Designing a minibinder for a fungal lectin

How do you hold on to a surface that mixes a beta strand, a small greasy patch and a cluster of opposite charges? Backbone groups need hydrogen-bond partners, hydrocarbon needs cover, and charged groups resist giving up water. That is the problem posed by this site on the fruit body lectin from Pezizomycotina.

Target sequence: MAYTIKVRVYQTNTNAFFNIVERGIWHYANGGTWGEEKGGHKLTMDESGTSGMLRFVSEGGEEAFWVVAGIHKSVRWVDIVTNIIREDTCVKSLPEYYNGTKPERVAAREAQRESWAATNSEGRRISAKYTNPDGPNFDLNIVIG

Starting minibinder, 83 residues: DEDEDEDEYYMFNIVAKTEDGVMSFEIPTTEEMAEFLKEFAKKLGVDLDDDGNKIELNEEQLEEFEDEQEKFEREAFEEEERR

Structure prediction before any mutation:
Amino acid sequence: MAYTIKVRVYQTNTNAFFNIVERGIWHYANGGTWGEEKGGHKLTMDESGTSGMLRFVSEGGEEAFWVVAGIHKSVRWVDIVTNIIREDTCVKSLPEYYNGTKPERVAAREAQRESWAATNSEGRRISAKYTNPDGPNFDLNIVIG
Amino acid sequence: DEDEDEDEYYMFNIVAKTEDGVMSFEIPTTEEMAEFLKEFAKKLGVDLDDDGNKIELNEEQLEEFEDEQEKFEREAFEEEERR
Repeated sequence: MAYTIKVRVYQTNTNAFFNIVERGIWHYANGGTWGEEKGGHKLTMDESGTSGMLRFVSEGGEEAFWVVAGIHKSVRWVDIVTNIIREDTCVKSLPEYYNGTKPERVAAREAQRESWAATNSEGRRISAKYTNPDGPNFDLNIVIG
Repeated sequence: DEDEDEDEYYMFNIVAKTEDGVMSFEIPTTEEMAEFLKEFAKKLGVDLDDDGNKIELNEEQLEEFEDEQEKFEREAFEEEERR
């Protein structure tokens, strides 16, 4: 069964601008792609067990975080990790959700959250929320405070 | 202004097959990133795809890419701090 997640990013703060510097996809030979459209980023997944990660870095390089969204056992999930450094790339970090090296990452995927938020060391709140959490075509809003 | 592939073909794609799954990664193309990727491909003796936008790696090559990407990211950050 195919799934999509249309991601929109809203930056409501006035003191930092974040760019997506890397997109990652995990899938088990079943296919997944990121597309870029006006109004957002679209993750297309051919089956459950697929996810995508977006790595954000501020223009000054001082702040970084990732958001990962996917489908686990036919249910959407999302996670946010703040206070990462630039060396915490998608290549390094996305496998942590699957390979068991970081139990907290696996637990975040298995929690099948429909929303999440984290506040970084600068006091900036990053949040992500599915506006239609029942799929198979999801909308996810990321707000960078 | 109406290119059929306008948003996708300026992203560089890395695809890796591992025992645990297939991963792909897309990185916005900059002059610095493009040079990094060309040097990496040359070092490993692997070819880019016909369009110069994609590389396929095995698990060992992916581990080497990870190390080189970390180095690239660290050096880019240090350059930004000096400005």

At the start, the binder's second strand pairs with the target strand running through R23, I25 and H27. Its third helix lies across target V91 and reaches the charged target residues R55, R86 and E87.

All structures and outcomes here are computed, not measured. Each candidate is built on and compared with the template, the best design so far, and its substitutions carry forward only if it improves on that template.

Where does the candidate with S24T, I27V and F77Q land relative to the starting template?

Result: Above it in predicted binding. On the binder's second strand, T24 keeps the backbone hydrogen bond to target I25, and V27 settles against target E22, which isoleucine only grazed. On the third helix, Q77 retains phenylalanine's contacts with target G61 and R86, while its amide adds a hydrogen bond to the G61 backbone. No substitution can be credited alone, and all three enter the template.

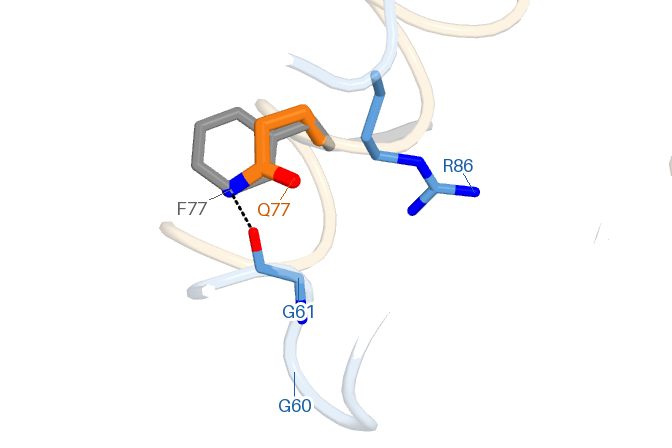
F77Q beside target G60, G61 and R86, with the old side chain gray, the new one orange and target residues blue. Only one of the repeated predictions is pictured each time, with dashes for its possible hydrogen bonds; only those that persist from model to model count as bonds in the text.

Does E66Q leave affinity intact?

Result: Yes, predicted affinity is about the same. On the third helix, glutamine rests against target V91 and K92 as glutamate did, suggesting that this charge matters little. Binder E70 loses its salt bridge to target K92 at no apparent net cost. The template keeps E66.

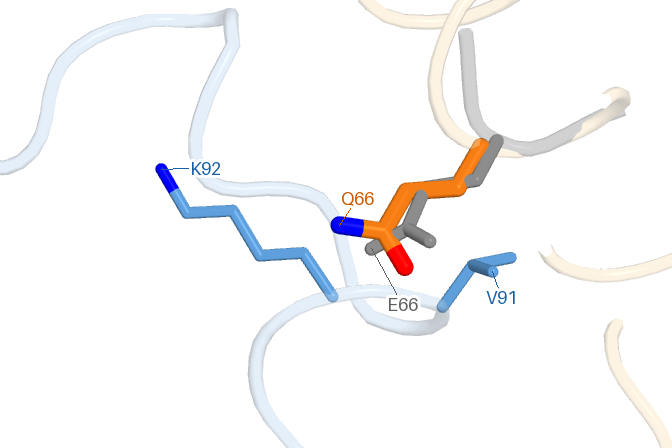
E66Q beside target V91 and K92.

Can I combine T24P, E26M and E80M without losing binding?

Result: No, predicted binding drops sharply. The binder has no reliable placement, so the new contacts are unknown. Proline lacks the backbone NH used in strand pairing, which may undo binder T24's bond to target I25. Methionine cannot replace binder E26's salt bridge to target R23, and the effect of changing binder E80, beside target G60, cannot be separated out.

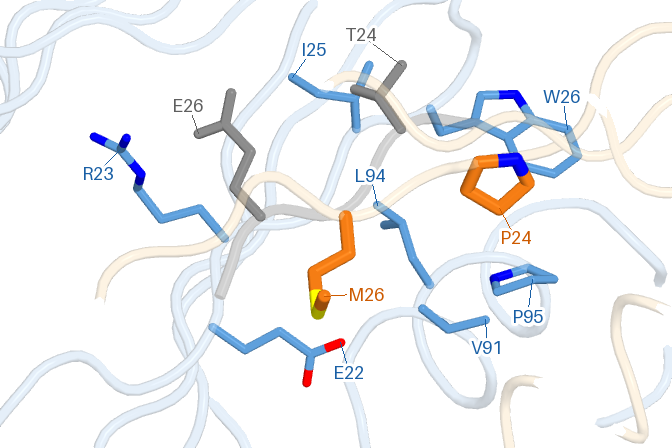
E26M and T24P with target E22, R23, I25, W26, V91, L94 and P95.

What is the expected affinity change for R74N?

Result: A predicted decrease. In the template, R74 reaches from the third helix to form a salt bridge with target E87. The candidate's bound structure is uncertain, but short, neutral asparagine probably lacks both the reach and the attraction.

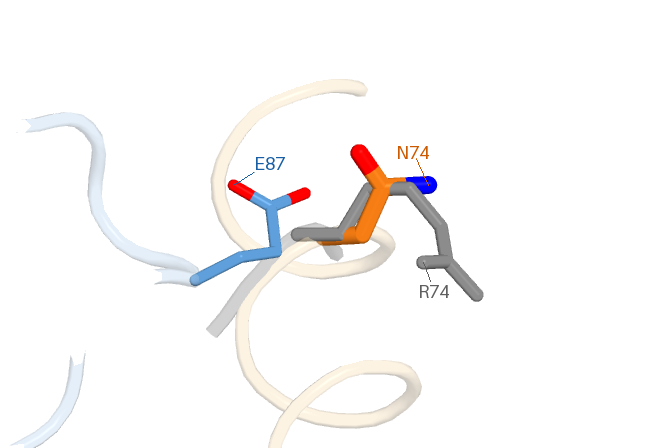
R74N beside target E87.

Does Q69Y bind the target better or worse than the template?

Result: Better, by prediction. On the third helix, Q69 hydrogen-bonds to target E22 and touches T89. Tyrosine preserves those interactions, adds a hydrogen bond to target R55 and lies against target E22 and V91. A ring tipped with a hydroxyl seems well suited to this border between greasy and charged surfaces. Binder E70's salt bridge to target K92 is lost, yet Y69 joins the template.

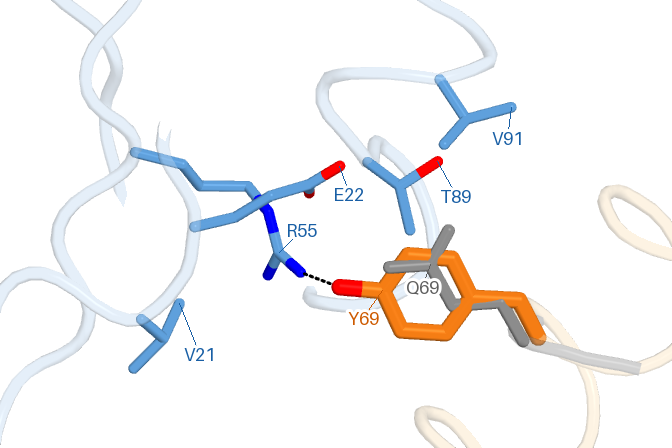
Q69Y among target V21, E22, R55, T89 and V91.

Where does the combination of V22W, E26R and Q77M land relative to the template?

Result: Far below it in predicted binding. No dependable complex emerges. Binder E26 normally pairs with target R23, so arginine would set like charges together. Methionine also gives up binder Q77's hydrogen bond to target G61, and tryptophan adds bulk beside target H27. Any of these could contribute.

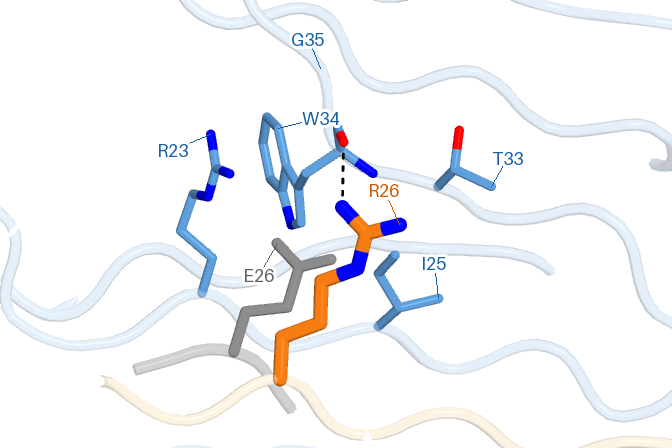
E26R with target R23, I25, T33, W34 and G35.

Do E26Q, P28M and E66Q leave affinity intact?

Result: No, modelled affinity drops. Binder Q26 keeps its backbone pairing with target R23 but trades the salt bridge for a hydrogen bond. Binder M28 makes a backbone bond to target V21 in place of proline's packing, and binder V27 loses touch with target E22. Since E66Q was neutral earlier and keeps its contacts, the strand substitutions are the likelier cause.

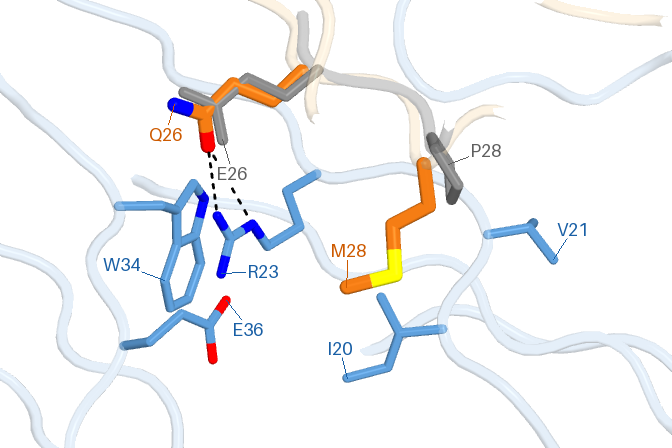
E26Q and P28M with target I20, V21, R23, W34 and E36.

Can I make T18F without worrying about binding?

Result: No, binding is expected to fall steeply. Binder T18 sits on the first strand with no lasting target contact, and the candidate cannot be placed with confidence. The contacts do not explain this, though a large ring might disturb the binder's own fold.

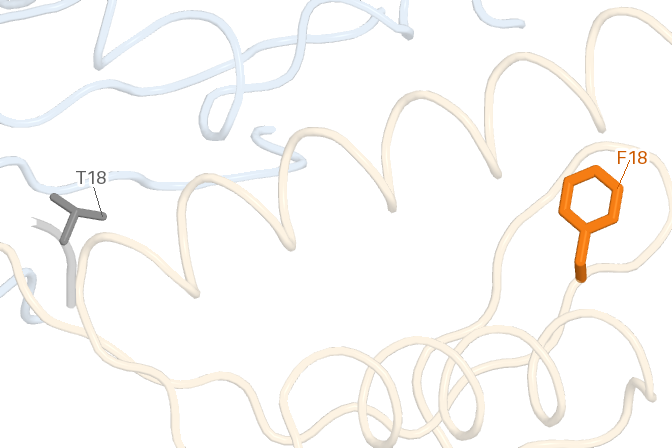
T18F laid onto the earlier design's pose, with no target residue near enough to draw.

What affinity change is expected from T24W, F25W and P28Y?

Result: A large predicted decrease. Binder W24 touches target H27 and G31 but loses threonine's hydrogen bonds to target I25 and H27. Binder W25 keeps target V91 while losing G24 and C90, and binder Y28 meets target R23 instead of V21. Binder E66 also slips off target K92. Together, these large rings seem to prevent the strand from seating closely.

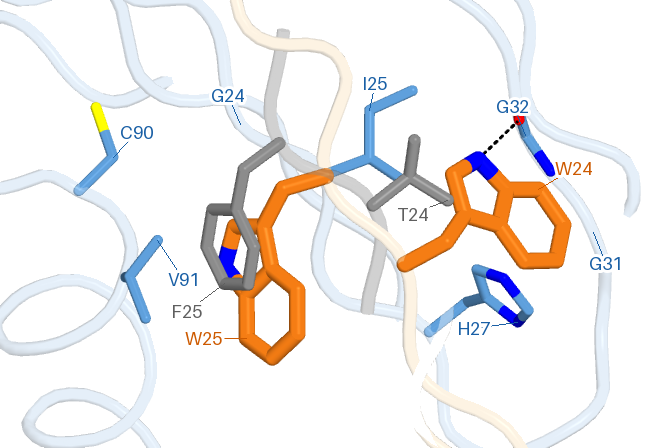
F25W and T24W with target G24, I25, H27, G31, G32, C90 and V91.

Is binding better or worse with D20P, V27E and E66M?

Result: Much worse, as computed. With no trustworthy bound structure, one suspect is V27E, which would put a negative charge against target E22. Proline could also reshape the binder loop near target W26 and Y28, while methionine alters the helix surface facing target V91 and K92.

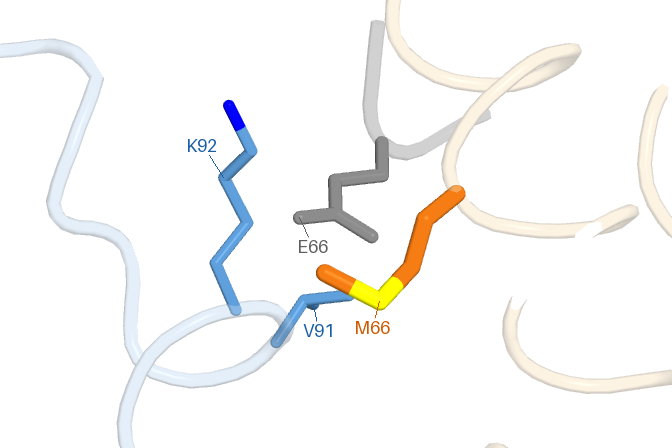
E66M beside target V91 and K92.

Where does the candidate with V22L, F25W and E70R land?

Result: Far below the template in predicted affinity. Its position on the target is unresolved. Tryptophan may be too large for binder F25's place against target G24, C90 and V91, although the substitutions facing target H27 and E87 could share responsibility.

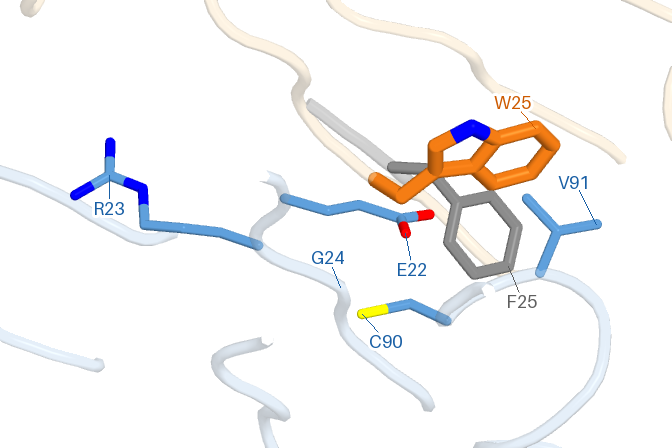
F25W among target E22, R23, G24, C90 and V91.

Does affinity hold up under Y9K, F25L and Q77H?

Result: No, predicted affinity falls. Binder L25 touches target E22 and C90 but loses G24 and V91, while binder H77 stays against target R86 without bonding to G61. Binder V27 also leaves target E22. Fresh contacts apparently fail to compensate: binder K9, on the first helix, meets target E36, binder M23 meets target L94 and P95, and binder L62 meets target V91.

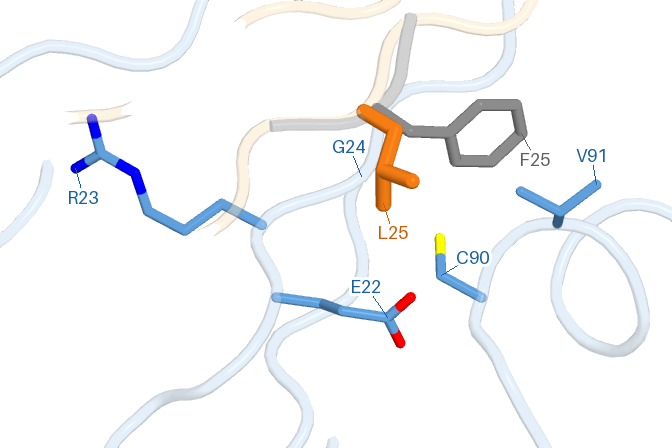
F25L among target E22, R23, G24, C90 and V91.

Can I make Y69A without losing binding?

Result: No, a large loss is predicted. Alanine removes the ring that covers target E22, T89 and V91, along with the hydroxyl that bonds to target E22 and R55. No convincing complex remains, and this lone substitution points to binder Y69 as an anchor.

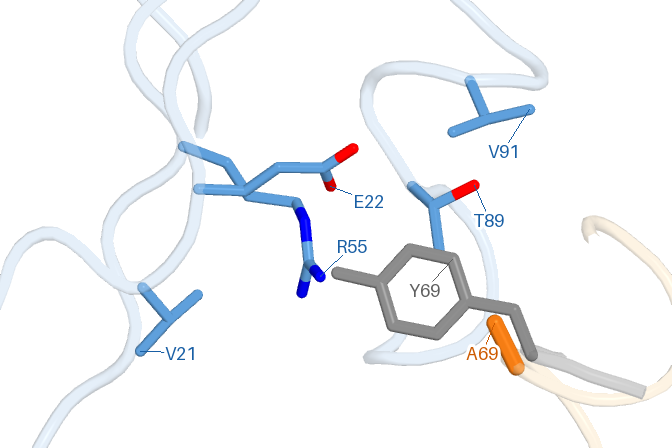
Y69A laid onto the earlier design's pose, with target V21, E22, R55, T89 and V91.

What is the expected affinity change for V27M, F65Q and Y69R?

Result: A steep computed decrease. The binding geometry is uncertain, but binder F65 and Y69 both cover target V91 in the template, and both rings are now gone. Arginine may also repel target R55, while methionine needs more room beside target E22.

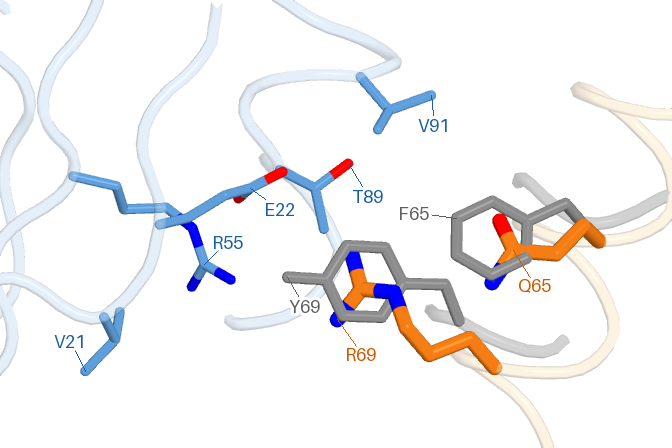
Y69R and F65Q with target V21, E22, R55, T89 and V91.

Does the candidate with T24D, E70D and Q77I hold the target more or less tightly than the template does?

Result: Far less tightly, by prediction. The model finds no clear way to seat the binder. Aspartate favors strands less than threonine does, which may weaken pairing with target I25. Isoleucine cannot reproduce binder Q77's hydrogen bond to target G61, and binder D70 keeps a negative charge near target E87.

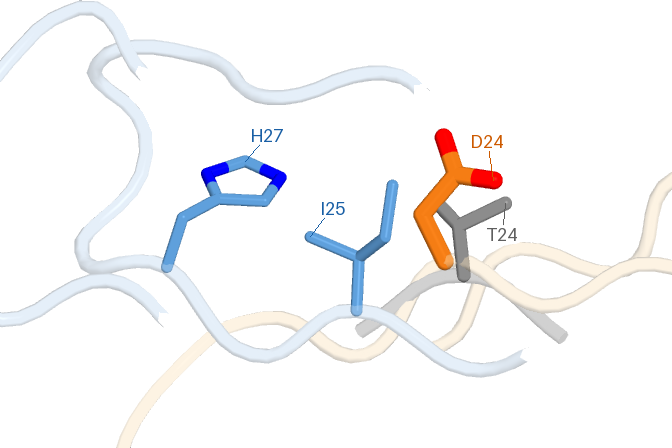
T24D beside target I25 and H27.

Where does E73Y land relative to the template?

Result: Far below it in expected affinity. Binder E73, on the third helix, forms salt bridges with target R55 and R86. The candidate yields no reliable complex, probably because a bulky, neutral ring cannot stand in for a carboxylate between these arginines.

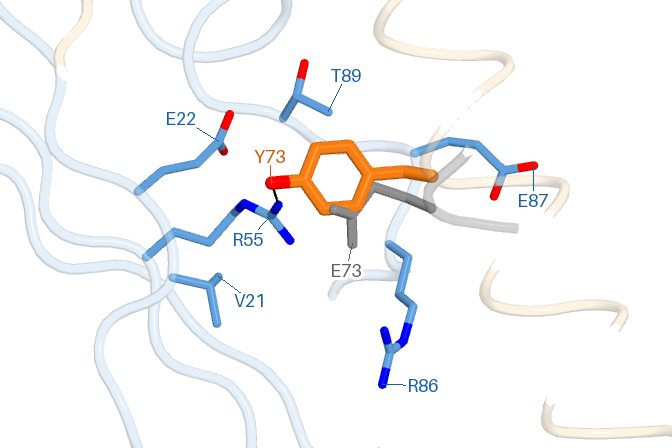
E73Y among target V21, E22, R55, R86, E87 and T89.

Do Y69W, E73D and R74Y leave affinity intact?

Result: No, predicted affinity drops greatly. The new contacts cannot be read with confidence. Tryptophan lacks binder Y69's hydroxyl, aspartate may fall short of target R55 and R86, and tyrosine removes the positive charge beside target E87. Their separate costs are unknown.

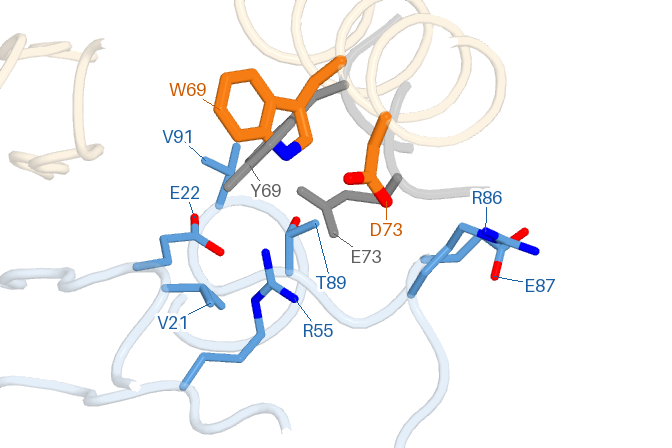
Y69W and E73D with target V21, E22, R55, R86, E87, T89 and V91.

Can I combine D20N, Y69W and E70R and keep binding?

Result: No, binding is predicted to weaken greatly. The bound arrangement is again unclear. Binder D20 only brushes the target, so suspicion falls on the helix, where tryptophan may fit poorly by target E22 and R55. E70R, facing target E87, also appeared in an earlier large loss, and neither substitution is isolated.

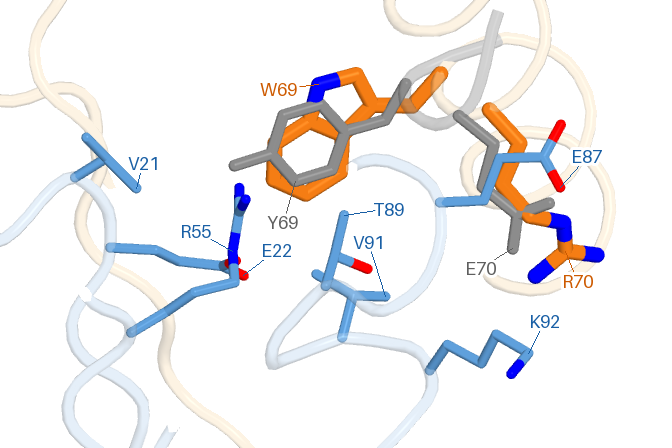
Y69W and E70R with target V21, E22, R55, E87, T89, V91 and K92.

What affinity change is expected from V22K, E70V and E80L?

Result: A large predicted increase. Binder K22 keeps valine's backbone pairing and packing with target H27 and extends both to Y28, with no salt bridge involved. Binder V70 still touches target E87, plausibly relieving repulsion between glutamates. Binder L80 only skims the target loop where E80 rested on G60, and binder F25 gains contact with target L94. The credit cannot be divided, and all three substitutions enter the template.

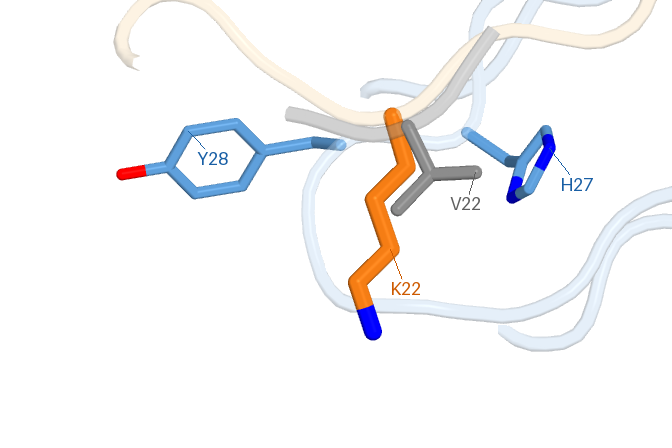
V22K beside target H27 and Y28.

This candidate is the best overall, carrying V22K, S24T, I27V, Q69Y, E70V, F77Q and E80L. Its interface is confidently modelled, and its predicted binding is far better than the starting design's.

Final sequence: DEDEDEDEYYMFNIVAKTEDGKMTFEVPTTEEMAEFLKEFAKKLGVDLDDDGNKIELNEEQLEEFEDEYVKFEREAQEELERR

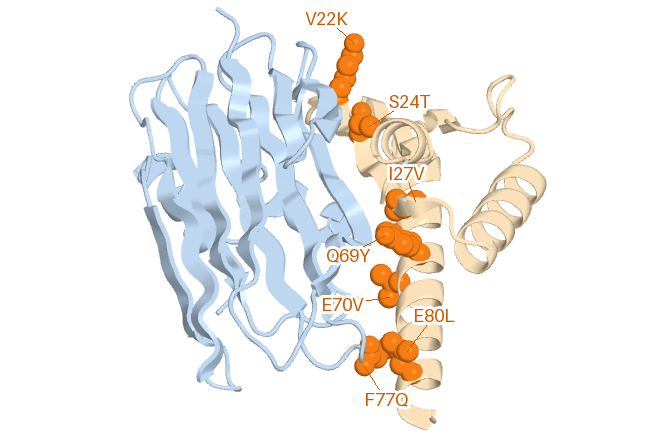
The whole final complex, with the target pale blue, the binder pale orange and side chains that differ from the start as orange spheres.

The predictions favor a binder strand that pairs closely with the target from R23 to Y28. On that strand, they favor lysine at 22, a small strand-forming threonine at 24, phenylalanine at 25 for the hydrophobic patch around target V91, glutamate at 26 opposite target R23, and a compact valine at 27. These preferences come from combined substitutions, so each is tentative.

The firmest evidence concerns the binder's third helix: tyrosine at 69 to combine packing with hydrogen bonds, glutamate at 73 for target R55 and R86, and arginine at 74 for target E87. The best design also covers target V91 with binder F65, has a small neutral residue at binder position 70, and offers glutamine at 77 to the backbone of target G61. The predictions argue against proline or oversized rings in the middle of the paired strand, like charges facing target E22 or R23, and replacements that strip the helix anchors of their reach, charge or hydrogen bonds.